The target is a LexA family protein from Eubacteriales: MSLHSEAPAIPPGFMPMPEMMQVPLIGSIACGTPILAEQNIKSYIGVPAAWRADFALECHGDSMAPTICDGDVVCIRKQPEVEQGQIAAVRIGEEATLKHFYYQNDVMTLLADNPSVCPPMVYTGPQLEEVEVEGLAVGFCRGLV

The starting antibody Fv, with heavy (HC) and light (LC) chains each numbered sequentially: VH: QVQLQESGPGLVAPSQSLSITCTVSGFSFRMFGLNWVRQPPGKGLEWLGMISKKGKTSYNSALKSRLSISKDNSKSQVFLKMNSLHTDDTARYYCAREADKSLDYWGQGTTLTVSS VL: DIVLTQSPASLSASVGETVTITCRASGNVDRTLAWYQQKQGKSPQLLVYYARILADGVPSRFSGSGSGTQYSLKINSLQPDDFGSYYCQHYDDGVWTFGGGTKLEIK

All structures and effects on binding here are computed, not measured.

## Trial 1: HC 100

In CDR-H3, HC Asp100 forms a salt bridge with the target's Lys78 but lies near its like-charged Glu132 and Glu134. Does removing the charge with HC D100N help?

Predicted affinity is lower, so the starting design remains the parent sequence. HC Asn100 makes only a hydrogen bond to Lys78, and HC Met31 loses contact with target Val131. The salt bridge seems to outweigh the nearby repulsion.

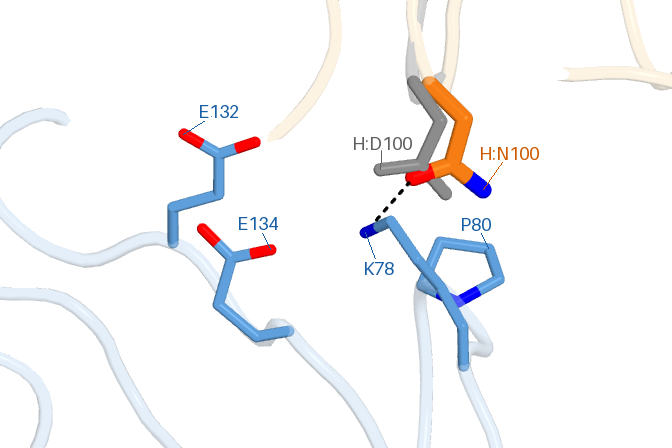
HC D100N near target Lys78, Glu132 and Glu134, with the old side chain gray, the new one orange and target residues blue. These views use one predicted model apiece and draw its polar contacts as dashes; a bond that most other predictions lack is treated as absent in the text.

## Trial 2: HC 32 and LC 55

HC Phe32 rests against target Pro80 and Glu81, while LC Ala55 has no lasting target contact. How do HC F32K and LC A55D fare together?

The variant ranks far lower. HC Lys32 only grazes those two residues, and LC Asp55 finds no partner. Lost aromatic packing is a plausible cause, though the mutations are not tested separately.

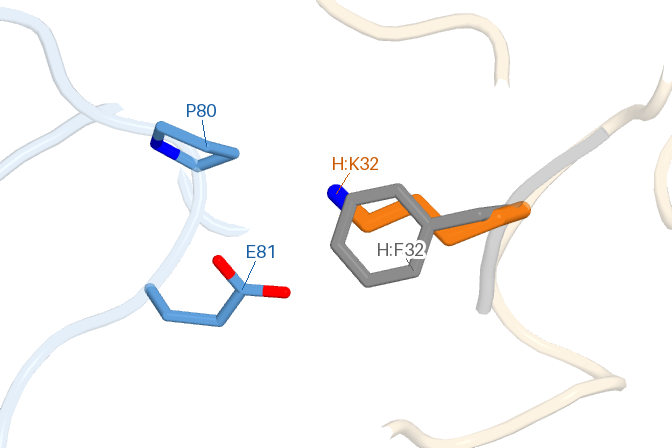
HC F32K beside target Pro80 and Glu81.

## Trial 3: HC 104, LC 50 and 52

HC Asp104 brushes target Pro80, LC Tyr50 lies against target Pro34 and Leu36, and LC Arg52 hydrogen-bonds to the backbone of target Asp54. What follows from HC D104Y, LC Y50G and LC R52Y?

The set is predicted to be severely damaging. HC Tyr104 packs against Pro80, but LC Gly50 loses the ring's contacts and LC Tyr52 only skims target Pro24 and Leu36. The CDR-L2 losses probably exceed the gain.

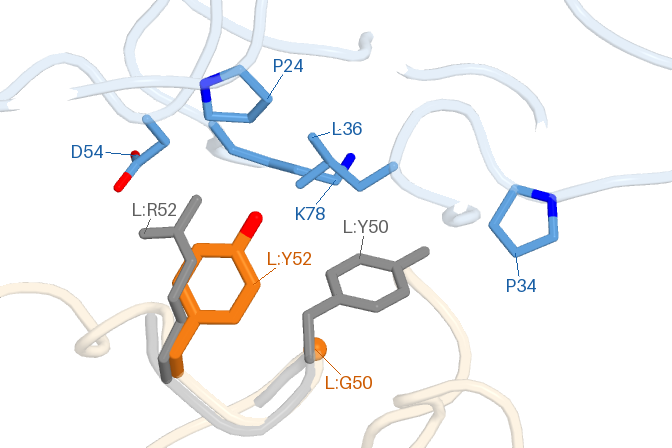
LC Y50G and R52Y with target Pro24, Pro34, Leu36 and Asp54.

## Trial 4: HC 53

In CDR-H2, HC Lys53 lies along target Glu129 and hydrogen-bonds to its backbone. What does HC K53H do?

Predicted affinity is much lower, and the complex cannot be modelled reliably. Histidine, shorter and mostly neutral, probably lacks the reach and charge that suit this acidic patch.

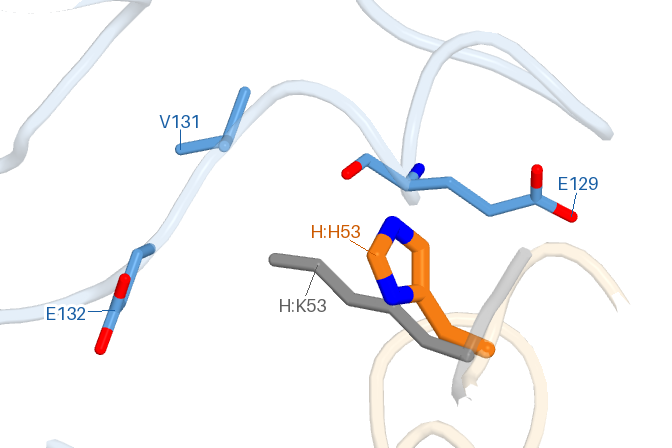
HC K53H overlaid on the parent pose, near target Glu129, Val131 and Glu132.

## Trial 5: HC 97 and 100, LC 49

HC Arg97 and HC Asp100 form salt bridges with target Glu81 and Lys78, respectively. Framework residue LC Tyr49 contacts Lys78 and hydrogen-bonds to its backbone. Where do HC R97K, HC D100I and LC Y49N leave the design?

It ranks far lower, with no dependable pose. Lysine keeps a positive charge, but isoleucine cannot pair with Lys78 and asparagine offers little packing surface. Any of the three could contribute.

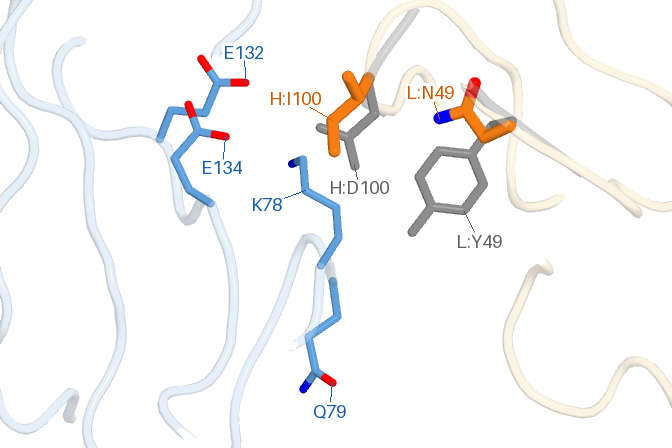
HC D100I and LC Y49N overlaid on the parent pose, around target Lys78 and Gln79.

## Trial 6: HC 26 and LC 52

HC Gly26 just reaches target Glu81, and LC Arg52 bonds to the backbone of target Asp54. What is the effect of HC G26R with LC R52Q?

The pair is predicted to be strongly damaging. HC Arg26 gains a salt bridge to target Glu83, while LC Gln52 merely brushes target Glu38. The antibody shifts, breaking the bonds from HC Ser28 to target Tyr103 and HC Arg30 to target Glu129, which may cost more than the new bridge returns.

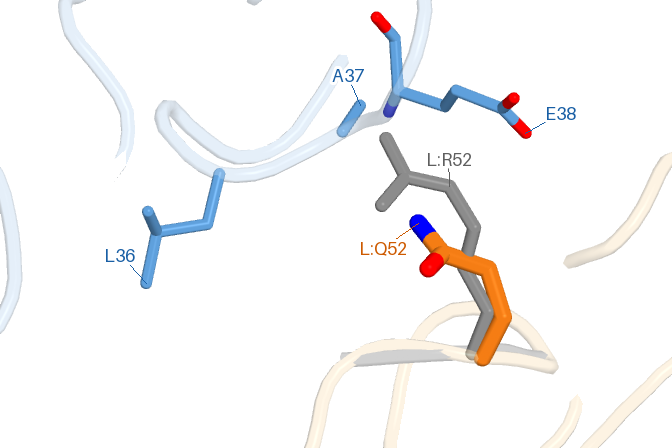
LC R52Q near target Leu36, Ala37 and Glu38, with the parent overlaid on the new pose.

## Trial 7: HC 30 and LC 30

HC Arg30 covers target Gly125, Pro126 and Leu128 and pairs with Glu129. LC Asp30 sits near the like-charged target Glu38. How do HC R30G and LC D30S compare with the parent sequence?

Together they rank much lower, and the binding pose is uncertain. Glycine offers neither arginine's packing nor its charge, which may outweigh any relief of repulsion by serine.

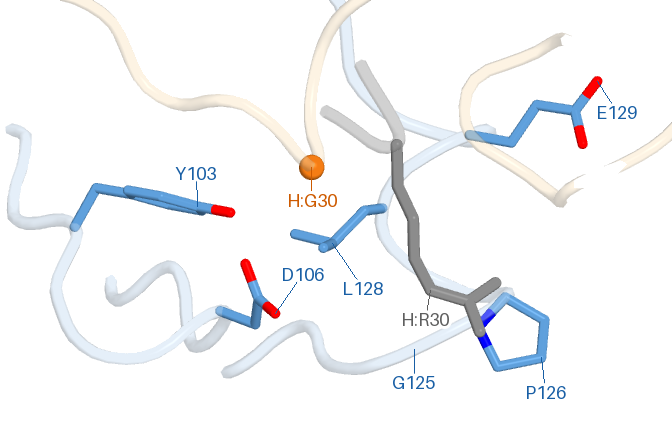
HC R30G with target Gly125, Pro126, Leu128 and Glu129.

## Trial 8: HC 53 and 97, LC 31

HC Lys53 bonds to the backbone of target Glu129, while HC Arg97 and LC Arg31 form salt bridges with target Glu81 and Glu38. What happens with HC K53Y, HC R97Y and LC R31Y?

Predicted affinity is far lower, and no reliable pose shows the new contacts. Removing three positive charges that face glutamates is a likely reason.

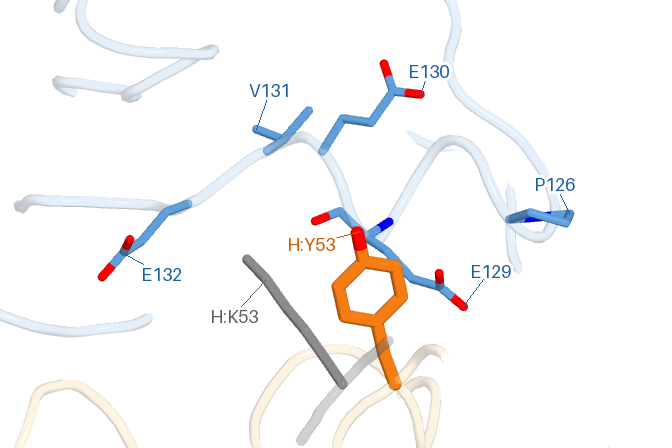
HC K53Y overlaid on the parent pose, near target Glu129, Glu130 and Glu132.

## Trial 9: LC 91

LC Tyr91, in CDR-L3, makes no persistent contact with the target. Does LC Y91N matter?

It is predicted to be advantageous and joins the parent sequence. LC Asn91 also lacks a target partner. Elsewhere, HC Lys54 gains a salt bridge to target Glu130, and LC Arg31 stops packing against target Glu38. The benefit is presumably indirect, perhaps through loop positioning.

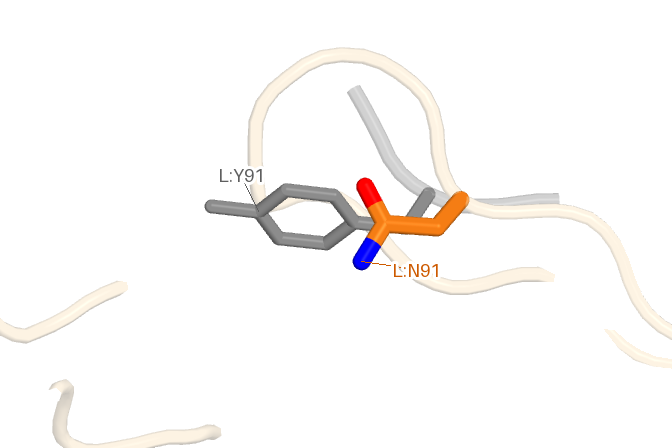
LC Y91N, with no target residue near enough to draw.

## Trial 10: HC 28 and 100, LC 53

HC Ser28 hydrogen-bonds to target Tyr103, HC Asp100 pairs with target Lys78, and LC Ile53 touches target Asp54 and Lys78. What comes of HC S28D, HC D100Y and LC I53L?

The variant ranks far lower and cannot be placed confidently. Tyrosine cannot keep the Lys78 salt bridge, and the added aspartate may be repelled by the acidic surface, but their shares are unknown.

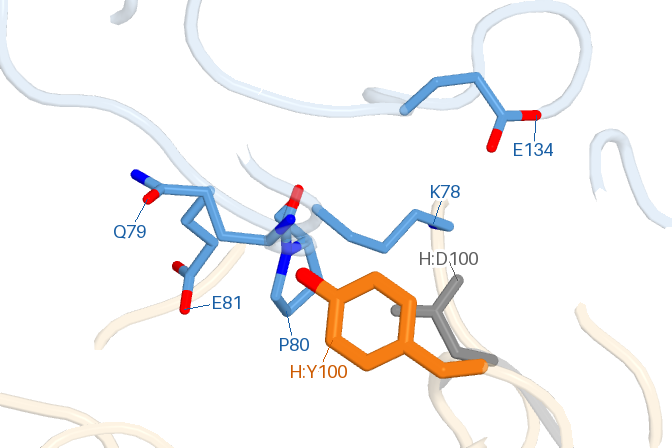
HC D100Y overlaid on the parent pose, near target Lys78, Pro80 and Glu134.

## Trial 11: HC 30 and 31, LC 95

HC Arg30 spans target Gly125, Pro126, Leu128 and Glu129, and HC Met31 nestles against target Met108, Leu128 and Val131. LC Val95 has no regular target contact. How do HC R30Y, HC M31R and LC V95I fare?

Predicted affinity is higher, and all three are carried forward. HC Tyr30 gives up the Glu129 salt bridge but packs against all four residues. HC Arg31 lies along target Tyr103, Met108 and Leu128 and forms a salt bridge with Glu81. HC Ser28 moves its hydrogen bond from Tyr103 to target Asp106, while LC Ile95 stays uninvolved. Arginine's greasy stem and charged tip may suit this mixed surface, although no mutation can be credited alone.

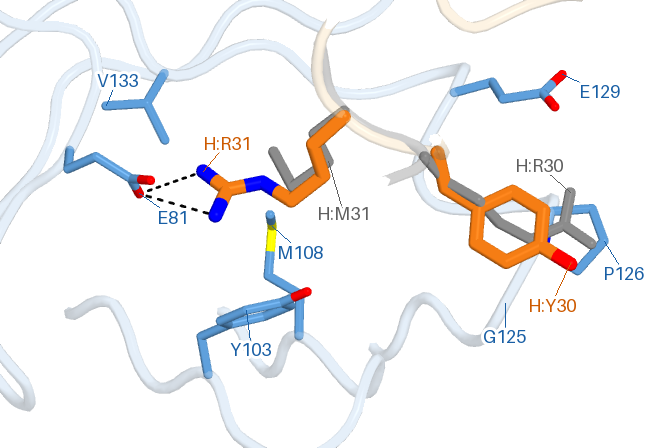
HC R30Y and M31R with target Glu81, Tyr103, Met108, Pro126 and Glu129.

## Trial 12: LC 30, 53 and 54

LC Asp30 now touches target Glu38 and hydrogen-bonds to its backbone. LC Ile53 contacts target Asp54 and Lys78, and LC Leu54 has no stable target partner. What do LC D30S, I53L and L54I do?

They are predicted to be damaging. LC Ser30 lets go of Glu38, LC Leu53 keeps both contacts, and LC Ile54 adds none. LC Tyr50 also loses its packing against Lys78. The aspartate's hydrogen bond may be worth its repulsion.

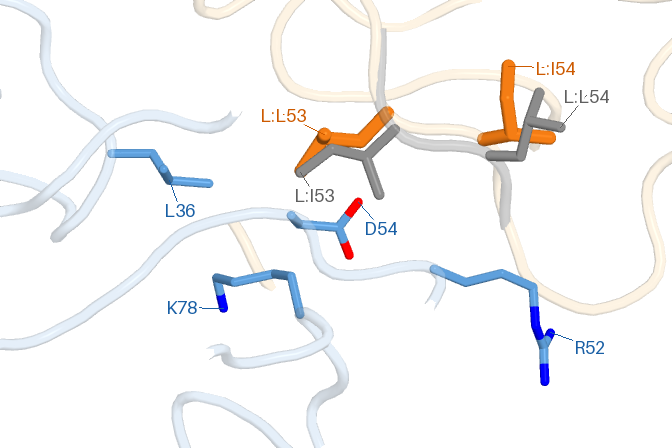
LC I53L and L54I near target Leu36, Asp54 and Lys78.

## Trial 13: HC 29 and 34

Neither HC Phe29 nor HC Leu34, both in CDR-H1, consistently touches the target. What results from shrinking them with HC F29L and L34A?

The variant ranks higher and becomes the parent sequence. Neither new residue engages the target, and HC Ser28 loses its bond to target Asp106, so the contacts do not explain the gain. Altered packing beneath the loop is one possibility.

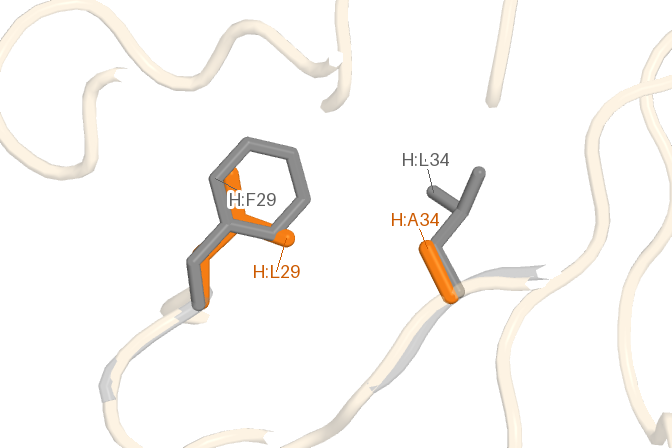
HC F29L and L34A, with no target residue within drawing range.

## Trial 14: LC 50

LC Tyr50 sits against target Pro34, Leu36 and Lys78. What happens when LC Y50F removes its hydroxyl?

The mutation is predicted to be tolerated, ranking about level, and is not adopted. LC Phe50 retains only the Leu36 contact. Given the glycine variant in trial 3, the ring may matter more than the hydroxyl.

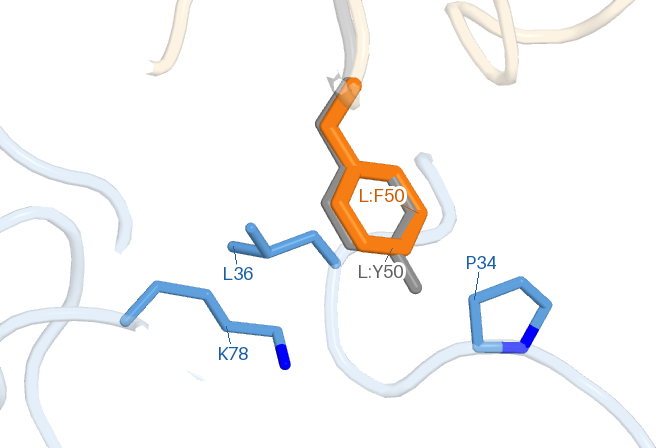
LC Y50F with target Pro34, Leu36 and Lys78.

## Trial 15: HC 97 and LC 30

HC Arg97 pairs with target Glu81, and LC Asp30 bonds to the backbone of target Glu38. How does the design respond to HC R97W and LC D30T?

Its predicted affinity is much lower. HC Trp97 trades the salt bridge for packing against target Pro80, and LC Thr30 scarcely reaches Glu38. HC Tyr30, HC Phe32 and LC Ile53 also lose some packing. Added bulk apparently cannot replace the polar bonds.

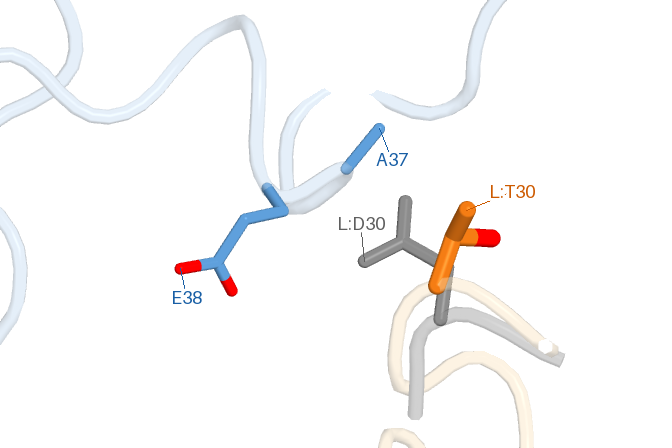
LC D30T beside target Ala37 and Glu38.

## Trial 16: HC 28 and 53, LC 52

HC Ser28 now only skirts target Tyr103, Asp106 and Leu128, and LC Arg52 grazes target Pro24 and Asp54. HC Lys53 bonds to the backbones of target Glu129 and Val131. What about HC S28R, HC K53M and LC R52N?

The combination is predicted to be highly damaging, leaving no trustworthy pose. Methionine approaches lysine's length but cannot donate its hydrogen bonds, a possible cause consistent with trials 4 and 8.

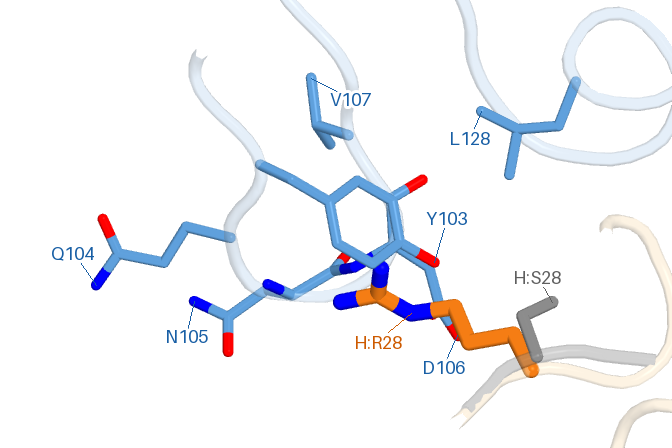
HC S28R overlaid on the parent pose, near target Tyr103, Asp106 and Leu128.

## Trial 17: HC 31 and 97, LC 49

HC Arg31 and HC Arg97 both pair with target Glu81, while LC Tyr49 holds target Lys78. Where do HC R31V, HC R97Q and LC Y49Q rank?

They rank far below the parent sequence. HC Val31 keeps only its contact with target Leu128, the glutamines hardly meet Glu81 and Lys78, and HC Ala99 leaves target Pro80. Losing both salt bridges probably contributes.

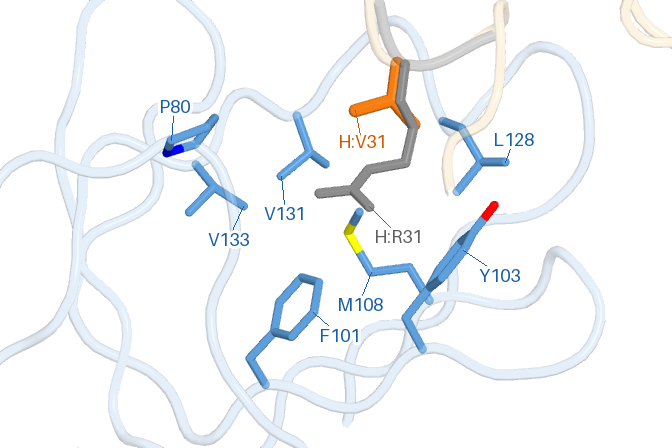
HC R31V with target Tyr103, Met108 and Leu128.

## What the predictions favor

The best design comes from trial 13 and ranks far above the start. It carries HC F29L, R30Y, M31R and L34A with LC Y91N and V95I: VH: QVQLQESGPGLVAPSQSLSITCTVSGFSLYRFGANWVRQPPGKGLEWLGMISKKGKTSYNSALKSRLSISKDNSKSQVFLKMNSLHTDDTARYYCAREADKSLDYWGQGTTLTVSS VL: DIVLTQSPASLSASVGETVTITCRASGNVDRTLAWYQQKQGKSPQLLVYYARILADGVPSRFSGSGSGTQYSLKINSLQPDDFGSYYCQHNDDGIWTFGGGTKLEIK

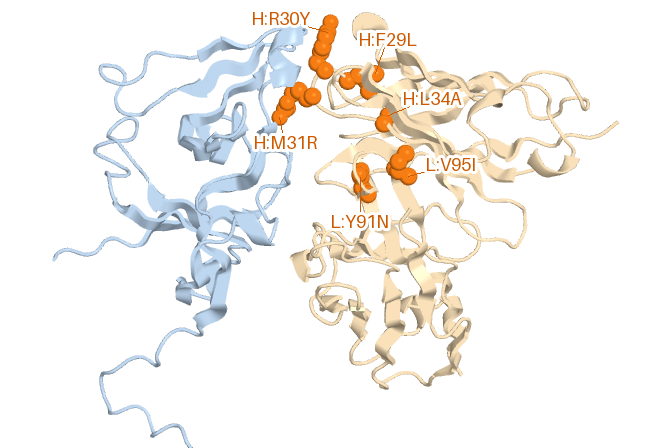
The final complex, with the target pale blue, the binder pale orange and mutated side chains as orange spheres.

The predictions favor long, positive side chains facing this acidic target: HC Arg31 and HC Arg97 at Glu81, HC Lys53 at the backbones of Glu129 and Val131, and HC Lys54 at Glu130. Aspartate suits HC 100, opposite target Lys78, and apparently LC 30, at the backbone of target Glu38, despite nearby like charges.

They also favor aromatic packing over the target's prolines: HC Tyr30 at Pro126, HC Phe32 at Pro80 and LC Tyr50 at Pro34 and Leu36, where phenylalanine is tolerated. LC Tyr49 and LC Ile53 flank target Lys78. Away from direct contact, smaller residues are favored at LC 91 and, jointly, HC 29 and 34.

The clearest things to avoid are histidine at HC 53 and neutralizing HC Asp100. Combined mutations also argue against replacing HC Arg97 or HC Phe32, shrinking LC Tyr49, or cutting HC 30 or LC 50 down to glycine.